Designing an antibody Fv against a Bacteroidota PIN domain-containing protein

Target: MKQVLFDTNIILDIALNRKPFFDLSAKLFELIDRKKIKAHVTASTITDIYYIAKKDRGNEIAIQFILNLLEIVEVLGVDKNVIIAAINMELNDFEDAVQVSAARSNEIATIITRNKPDFTKSGLDVFTPAEFIESLK

Starting Fv, with VH and VL each numbered sequentially: VH: EVQLVESGGGLVQPGGSLRLSCAASGYNFRNYRMNWVRQAPGKGLEWMGWISVSRGIAIYADSVKGRFTFSLDTSKSTAYLQMNSLRAEDTAVYYCARSGLLLPLAYWGQGTLVTVSS VL: DIQMTQSPSSLSASVGDRVTITCKASQNIYDLLAWYQQKPGKAPKALIYSADNLESGVPYRFSGSGSGTDFTLTISSLQPEDFATYYCQQNLNFLFTFGQGTKVEIK

Structure prediction before any mutation:
């Protein structure tokens, strides 16, 4: 079973029903059902999802979505060492660096994202949702 | 493939008790909530509640609170519905249905018939 | 409790017809609405979730629309296998409710 990190936008595409990306994110979650992947998000991704979903639909709906998500994905911790490693990365976005650092510290070598250029210097195997789904065929 | 199989239905007297089982396979049982839904003959669907395997908590619809209890045996990947103080209006086909991320009733069992009659 | 009211309760239609079923919620449920199809003697089958997203394997002649309190299921060209009962269901706040159902029959 392949271990992967989902970029925050993969989750937001579902949480906010963002077309046209929704369908591909939904297919990634089917792979979890079929035991093809073990999916992870960072603890910081959870707080980002809460903030954005709360602004759109209120606190109760945001918490409901997160509780549903936590039954399906694993959460990677973000401690001091993860943050220091993220600061030392040469990625343009600090949040992206935190995601990469958390993945590395948990021996997760694959990230799924819509924005591959954001992760080119990550040292991880970087896939779009479509590329990843095709790679399992 | 995800499979849900209900069992334990049958004929029972008013005031009696019955325990239904929902045997699950084809997925990680701990990762998803199990719902119970019933349908009286010729009537619509009625959601009865769910139980979370990972959190061990249950939520019940008002119509069944106090008389019905959800439980689990994770070693058997099985959910249970304990029905007490049964009434004629509890006569229905009882379904278990597994949740998904956005679709609360993603996969359904075949149903089991409970008849409450003198 | 959030009440879900479907219209019509039943309808008769011919193969090839465009069929529209509505569902009204007693309060704002955003897009947290699913549609199910049930044939006699069978368990319900999910068609649409989050108001307008087709479940995998559902034919494209099915579509959903709406948000807030007013929702619509449309079958653009009715096929023989589409004669069934259709239910909407809200999934706000972990306390779910179904509409009463709409039976689609052969004219």
């Amino acid at each position: 079973m392949k271990q992967v990190l989902f970029d925050t936008n993969i989750i937001l595409d579902i949480a906010l029903n963002r077309k046209p990306f929704f369908d591909l994110s939904a297919k990634l979650f089917e792979l979890i059902d079929r035991k093809k992947i073990k999916a992870h998000v960072t603890a910081s991704t959870i707080t980002d999802i809460y903030y954005i979903a709360k602004k759109d639909r209120g606190n109760e709906i945001a918490i409901q979505f997160i509780l549903n998500l936590l039954e399906i994905v694993e959460v990677l911790g973000v401690d001091k060492n993860v943050i220091i490693a993220a600061i030392n990365m040469e990625l343009n976005d600090f949040e992206d660096a935190v995601q990469v650092s958390a993945a590395r510290s948990n021996e997760i070598a694959t990230i799924i994202t819509r924005n591959k250029p954001d992760f080119t210097k990550s040292g991880l195997d970087v896939f779009t949702p479509a590329e990843f789904i095709e790679s399992l065929k | 493939e995800v499979q849900l199989v209900e069992s334990g239905g049958g004929l029972v007297q008013p005031g009696g008790s019955l325990r239904l089982s929902c045997a699950a396979s084809g997925y990680n049982f701990r990762n998803y909530r199990m719902n119970w839904v019933r349908q009286a003959p010729g009537k619509g669907l009625e959601w009865m509640g769910w139980i979370s395997v990972s959190r061990g908590i249950a939520i019940y619809a008002d119509s069944v609170k106090g008389r019905f209890t959800f439980s689990l045996d994770t070693s058997k990947s099985t959910a249970y519905l304990q029905m007490n103080s049964l009434r004629a209006e509890d006569t229905a086909v009882y379904y278990c249905a597994r949740s998904g991320l956005l679709l609360p009733l993603a996969y359904w069992g075949q149903g089991t018939l409970v008849t409450v009659s003198s | 409790d959030i009440q879900m009211t479907q219209s019509p309760s039943s309808l008769s239609a011919s193969v090839g017809d465009r069929v529209t079923i509505t569902c009204k919620a007693s309060q704002n449920i955003y897009d947290l609405l699913a549609w199910y199809q049930q044939k006699p003697g069978k368990a319900p089958k999910a068609l649409i979730y989050s108001a307008d997203n087709l479940e995998s394997g559902v034919p494209y002649r099915f579509s959903g629309s709406g948000s807030g309190t007013d929702f619509t299921l449309t079958i653009s060209s009715l096929q023989p296998e589409d004669f069934a009962t259709y239910y909407c269901q809200q999934n706000l706040n972990f306390l779910f409710t179904f509409g009463q159902g709409t039976k689609v029959e052969i004219k």

All structures and binding effects here are computed predictions, not laboratory measurements.

In CDR-H3, VH L101 packs against target F29, F65, N68, L69 and I72, and L102 against target I14. How does VH L101I/L102Q alter recognition?

Prediction: It worsens greatly, and no reliable binding mode emerges. A reshaped side chain and a polar amide may both suit this hydrophobic patch poorly, though their effects cannot be separated.

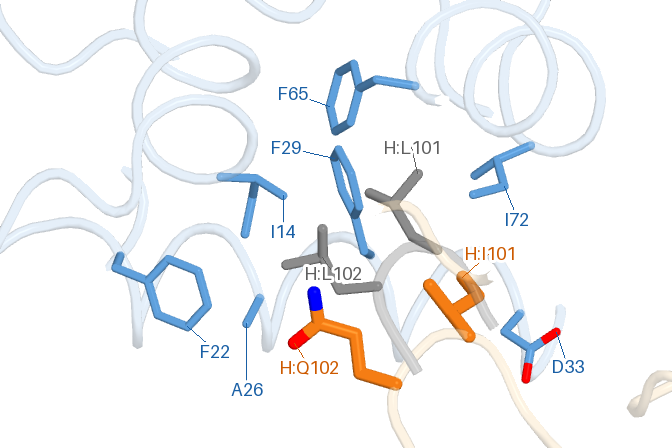
VH L101I/L102Q near target I14, F29, F65 and I72, with old side chains gray, new ones orange and target residues blue. Only one of the repeated predictions is pictured each time, with dashes for its possible hydrogen bonds; a bond that most other predictions lack is treated as absent in the text.

VL S50 in CDR-L2 grazes target N17, while L92 in CDR-L3 rests on target I61. Does VL S50A/L92W undermine the parent sequence?

Prediction: Yes, it does, and the mutant's placement is uncertain. Tryptophan may be too bulky, but the lost serine hydroxyl could also matter.

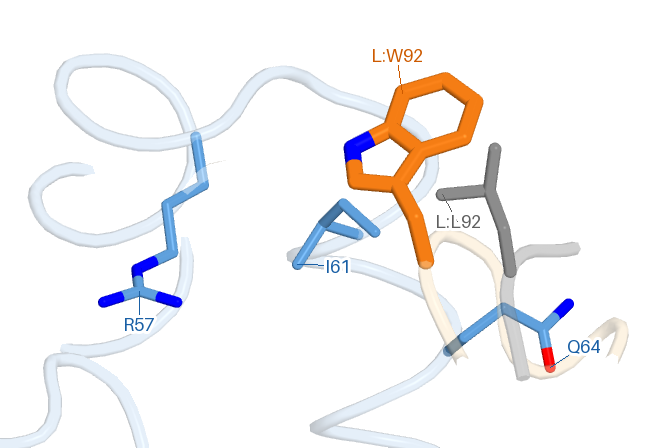
VL L92W with target R57, I61 and Q64.

VL N93 in CDR-L3 makes a backbone hydrogen bond with target Q64. In which direction does VL N93G push binding?

Prediction: Sharply downward, with no dependable pose. Glycine can still make backbone bonds, so added loop flexibility may be the cause.

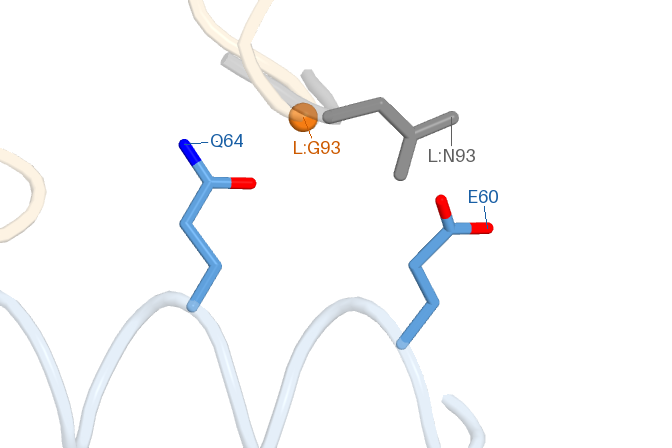
VL N93G laid onto the parent pose, beside target E60 and Q64.

VH L101 sits among target F29, F65, N68, L69 and I72. How does VH L101K affect recognition?

Prediction: It becomes far worse, and the complex cannot be modelled with confidence. Burying a charge in this largely nonpolar pocket is probably costly.

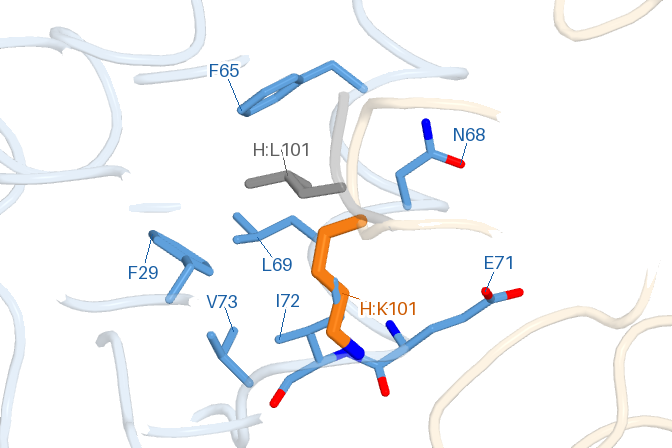
VH L101K laid onto the parent pose, among target F29, F65, N68, L69 and I72.

VH Y32 in CDR-H1 hydrogen-bonds to target D33 and packs against it and I72. Does VH Y32R erode what the parent does well?

Prediction: No, it builds on it, and this mutant becomes the parent sequence. Arginine forms a salt bridge with D33 while still lying against I72. That pairing apparently outweighs the loss of VL contacts with target N17, K19 and R57.

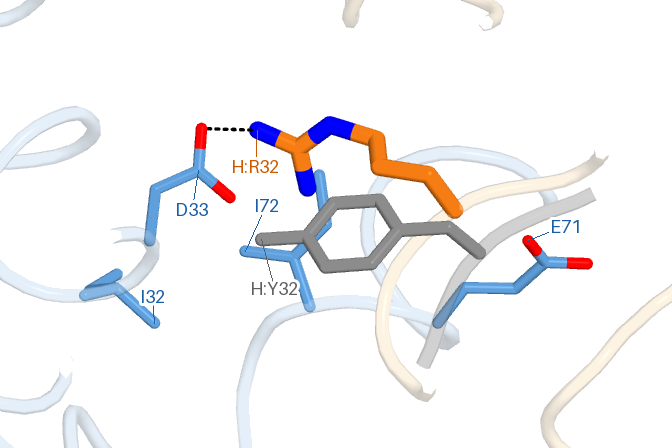
VH Y32R with target D33, E71 and I72.

VH L102 now leans on target I14 and F22, and VL N53 in CDR-L2 hydrogen-bonds to target N17. Which way does VH L102E with VL N53T move binding?

Prediction: Steeply downward, leaving no trustworthy pose. A carboxylate against hydrophobic residues is a likely culprit, although threonine may also miss the bond to N17.

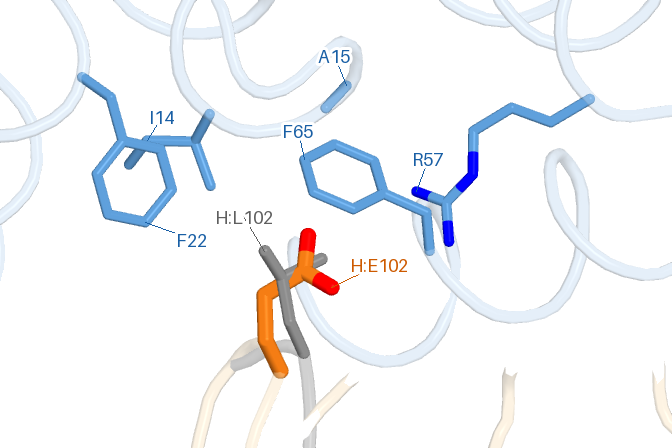
VH L102E near target I14, F22 and F65.

VL D31 in CDR-L1 forms a salt bridge with target R57. What does VL D31N do to recognition?

Prediction: Recognition worsens, and the docking is uncertain. Asparagine keeps the shape but drops the charge, suggesting that the attraction to R57 matters.

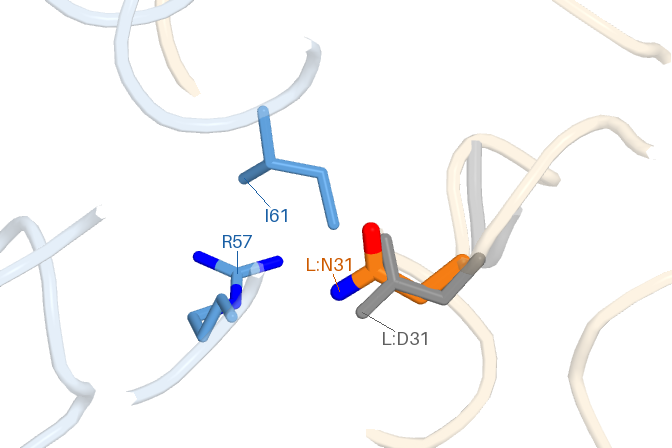
VL D31N laid onto the parent pose, near target R57 and I61.

VL F94 in CDR-L3 packs against target Q64 and L67. Does VL F94Y undermine the parent?

Prediction: No, it keeps pace, but is not retained. Tyrosine keeps Q64 and loses L67, and VL N91 loses its backbone bond to Q64. New contacts from VL D52 to target N17 and K19, and from VL L92 to target I61, may compensate.

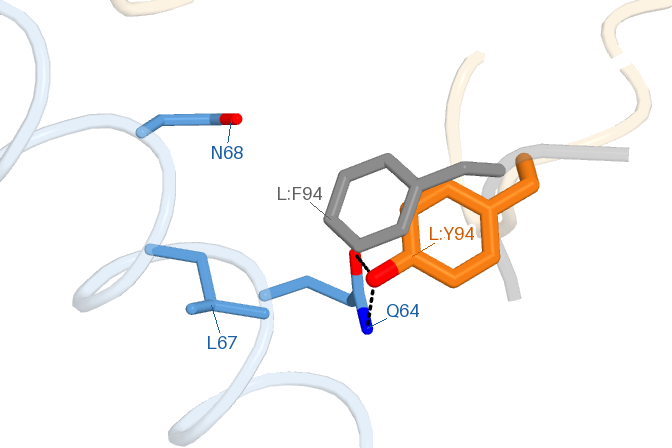
VL F94Y with target Q64, L67 and N68.

VH L102 contacts target I14 and F22, while VL Y30 in CDR-L1 currently has no stable partner. In which direction does VH L102V with VL Y30N push binding?

Prediction: Nowhere much, so the parent stays. The shorter valine only brushes I14 and F22, while VL N30 packs against target I61 and VL N93 bonds to target E60. Small losses and gains may cancel.

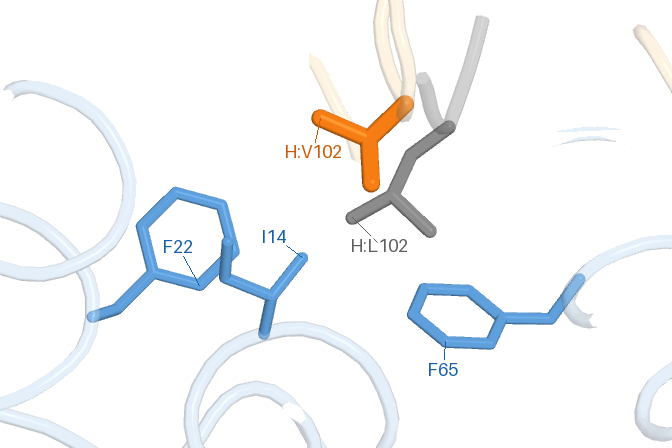
VH L102V with target I14, F22 and F65.

In the current parent, VL L92 only skims target Q64. How does VL L92V alter recognition?

Prediction: Recognition improves, and the change is carried forward. Valine packs against target I61, and VL Y30, D31 and D52 regain contacts with target R57, N17 and K19, respectively. The compact side chain may let VL seat more snugly.

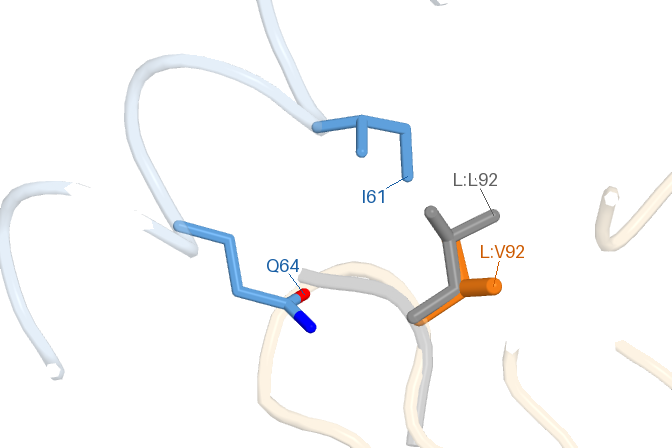
VL L92V near target I61 and Q64, with the old binder laid onto the new pose.

VL D31 now bonds to target N17 as well as pairing with R57. VL N93 packs against and hydrogen-bonds to target E60, and keeps its backbone bond with Q64. Does VL D31N/N93G weaken the parent's hold?

Prediction: Yes, it weakens it. VL N31 keeps just a hydrogen bond to R57, and G93 just the backbone bond to Q64. Losing the salt bridge and the N17 and E60 contacts plausibly explains the decline.

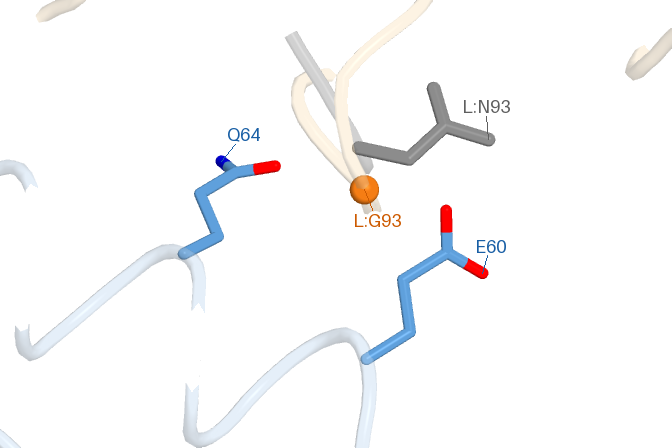
VL N93G with target E60 and Q64.

The parent's VL D31 still engages target N17 and R57. Which way does VL D31N alone move binding in this background?

Prediction: Far downward, with no reliable pose. This again points to a need for negative charge beside R57. The contacts do not explain why the double mutant suffers less.

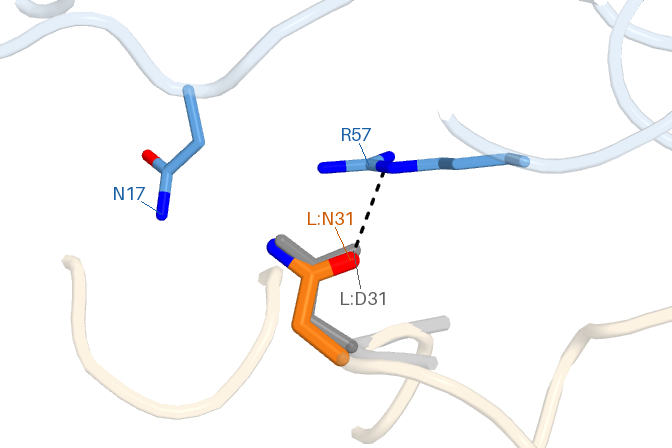
VL D31N with target N17 and R57.

VH R33 in CDR-H1 hydrogen-bonds to target N68, and packs and forms a salt bridge with target E71. VH R98 in CDR-H3 pairs with target D33. How does VH R33N/R98K affect recognition?

Prediction: It worsens. Asparagine scarcely reaches E71, lysine finds no lasting partner, and VL N93 loses its bond to target E60. The missing salt bridges are a likely cause, though neither change is tested alone.

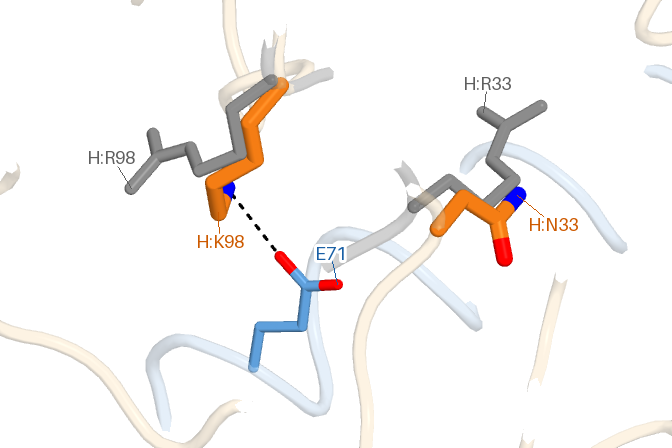
VH R33N/R98K with target E71, the old binder laid onto the new pose.

VH N31 in CDR-H1 lightly touches target E71 and I72, and L105 in CDR-H3 makes no consistent contact. Does VH N31K/L105G undermine the parent?

Prediction: No, it builds on it, and both changes are kept. Lysine forms a salt bridge with target E74, while glycine stays clear of the target. VH R55 and L102 gain packing against target L67 and F65, respectively, though VL N93 loses its bond to E60. The new charge pair probably helps, but glycine could contribute by altering the loop.

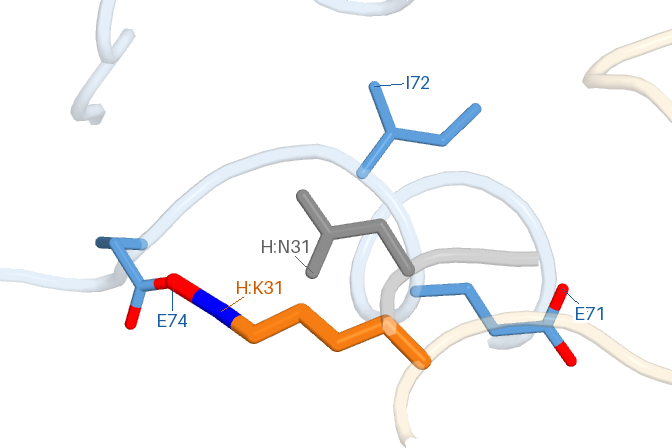
VH N31K with target E71, I72 and E74.

VH R33 still holds target N68 and E71, and L102 lies against target I14, F22 and F65. In which direction does VH R33S/L102V push binding?

Prediction: Upward, giving a new parent. Serine hydrogen-bonds to E71 through both side chain and backbone. Valine keeps I14 and F65, and VL S50 now packs against F22. Smaller residues may allow a closer fit, so the salt bridge to E71 seems dispensable, but neither change can take sole credit.

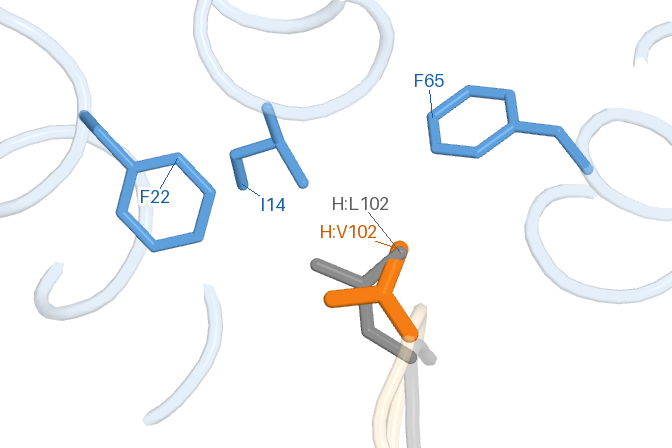
VH L102V with target I14, F22 and F65.

VH K31 pairs with target E74, while VL N53 hydrogen-bonds to target N17 and K19 and rests on F22. How does VH K31S with VL N53V alter recognition?

Prediction: Recognition worsens, and the parent stands. Serine makes no steady contact and valine keeps only F22. Other contacts shift both ways, with VH S52 gaining a bond to target E71 and VH Y107 losing one to target D33. The polar links removed at both sites probably account for the drop.

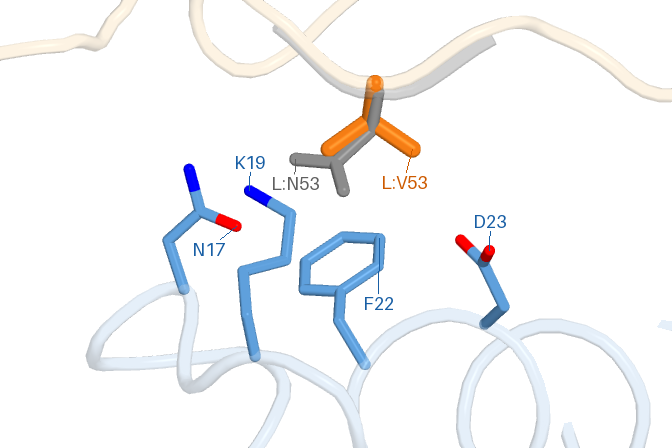
VL N53V with target N17, K19, F22 and D23.

The best design carries VH N31K/Y32R/R33S/L102V/L105G and VL L92V, and is predicted to bind far better than the starting Fv.

Final sequence: VH: EVQLVESGGGLVQPGGSLRLSCAASGYNFRKRSMNWVRQAPGKGLEWMGWISVSRGIAIYADSVKGRFTFSLDTSKSTAYLQMNSLRAEDTAVYYCARSGLVLPGAYWGQGTLVTVSS VL: DIQMTQSPSSLSASVGDRVTITCKASQNIYDLLAWYQQKPGKAPKALIYSADNLESGVPYRFSGSGSGTDFTLTISSLQPEDFATYYCQQNVNFLFTFGQGTKVEIK

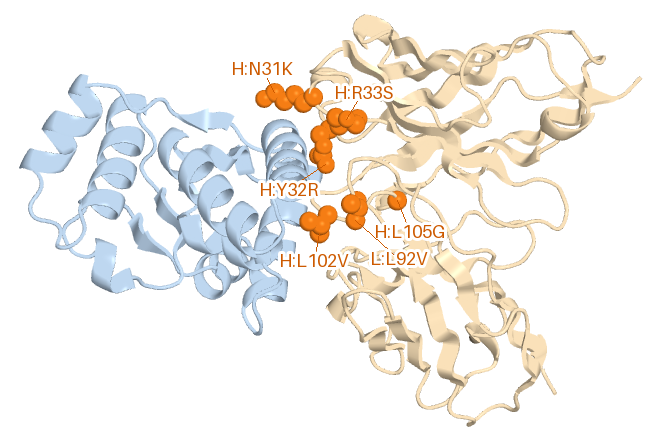
The final complex, with the target pale blue, the binder pale orange and the changed side chains as orange spheres.

Against this target, the predictions favor a hydrophobic CDR-H3 tip flanked by complementary charges. Leucine at VH 101 fills the pocket around target F29, F65, L69 and I72, with valine or leucine at VH 102 against I14 and F65. Positive side chains at VH 31, 32 and 98 meet target E74 and D33, and serine at VH 33 can satisfy E71.

On VL, they favor aspartate at 31 for target R57, asparagine at 53 for N17 and K19, compact valine at 92, and an aromatic ring at 94 against Q64. They argue against polar or charged residues at the CDR-H3 tip, neutralizing VL D31, glycine at VL 93 and, less certainly, bulk at VL 92.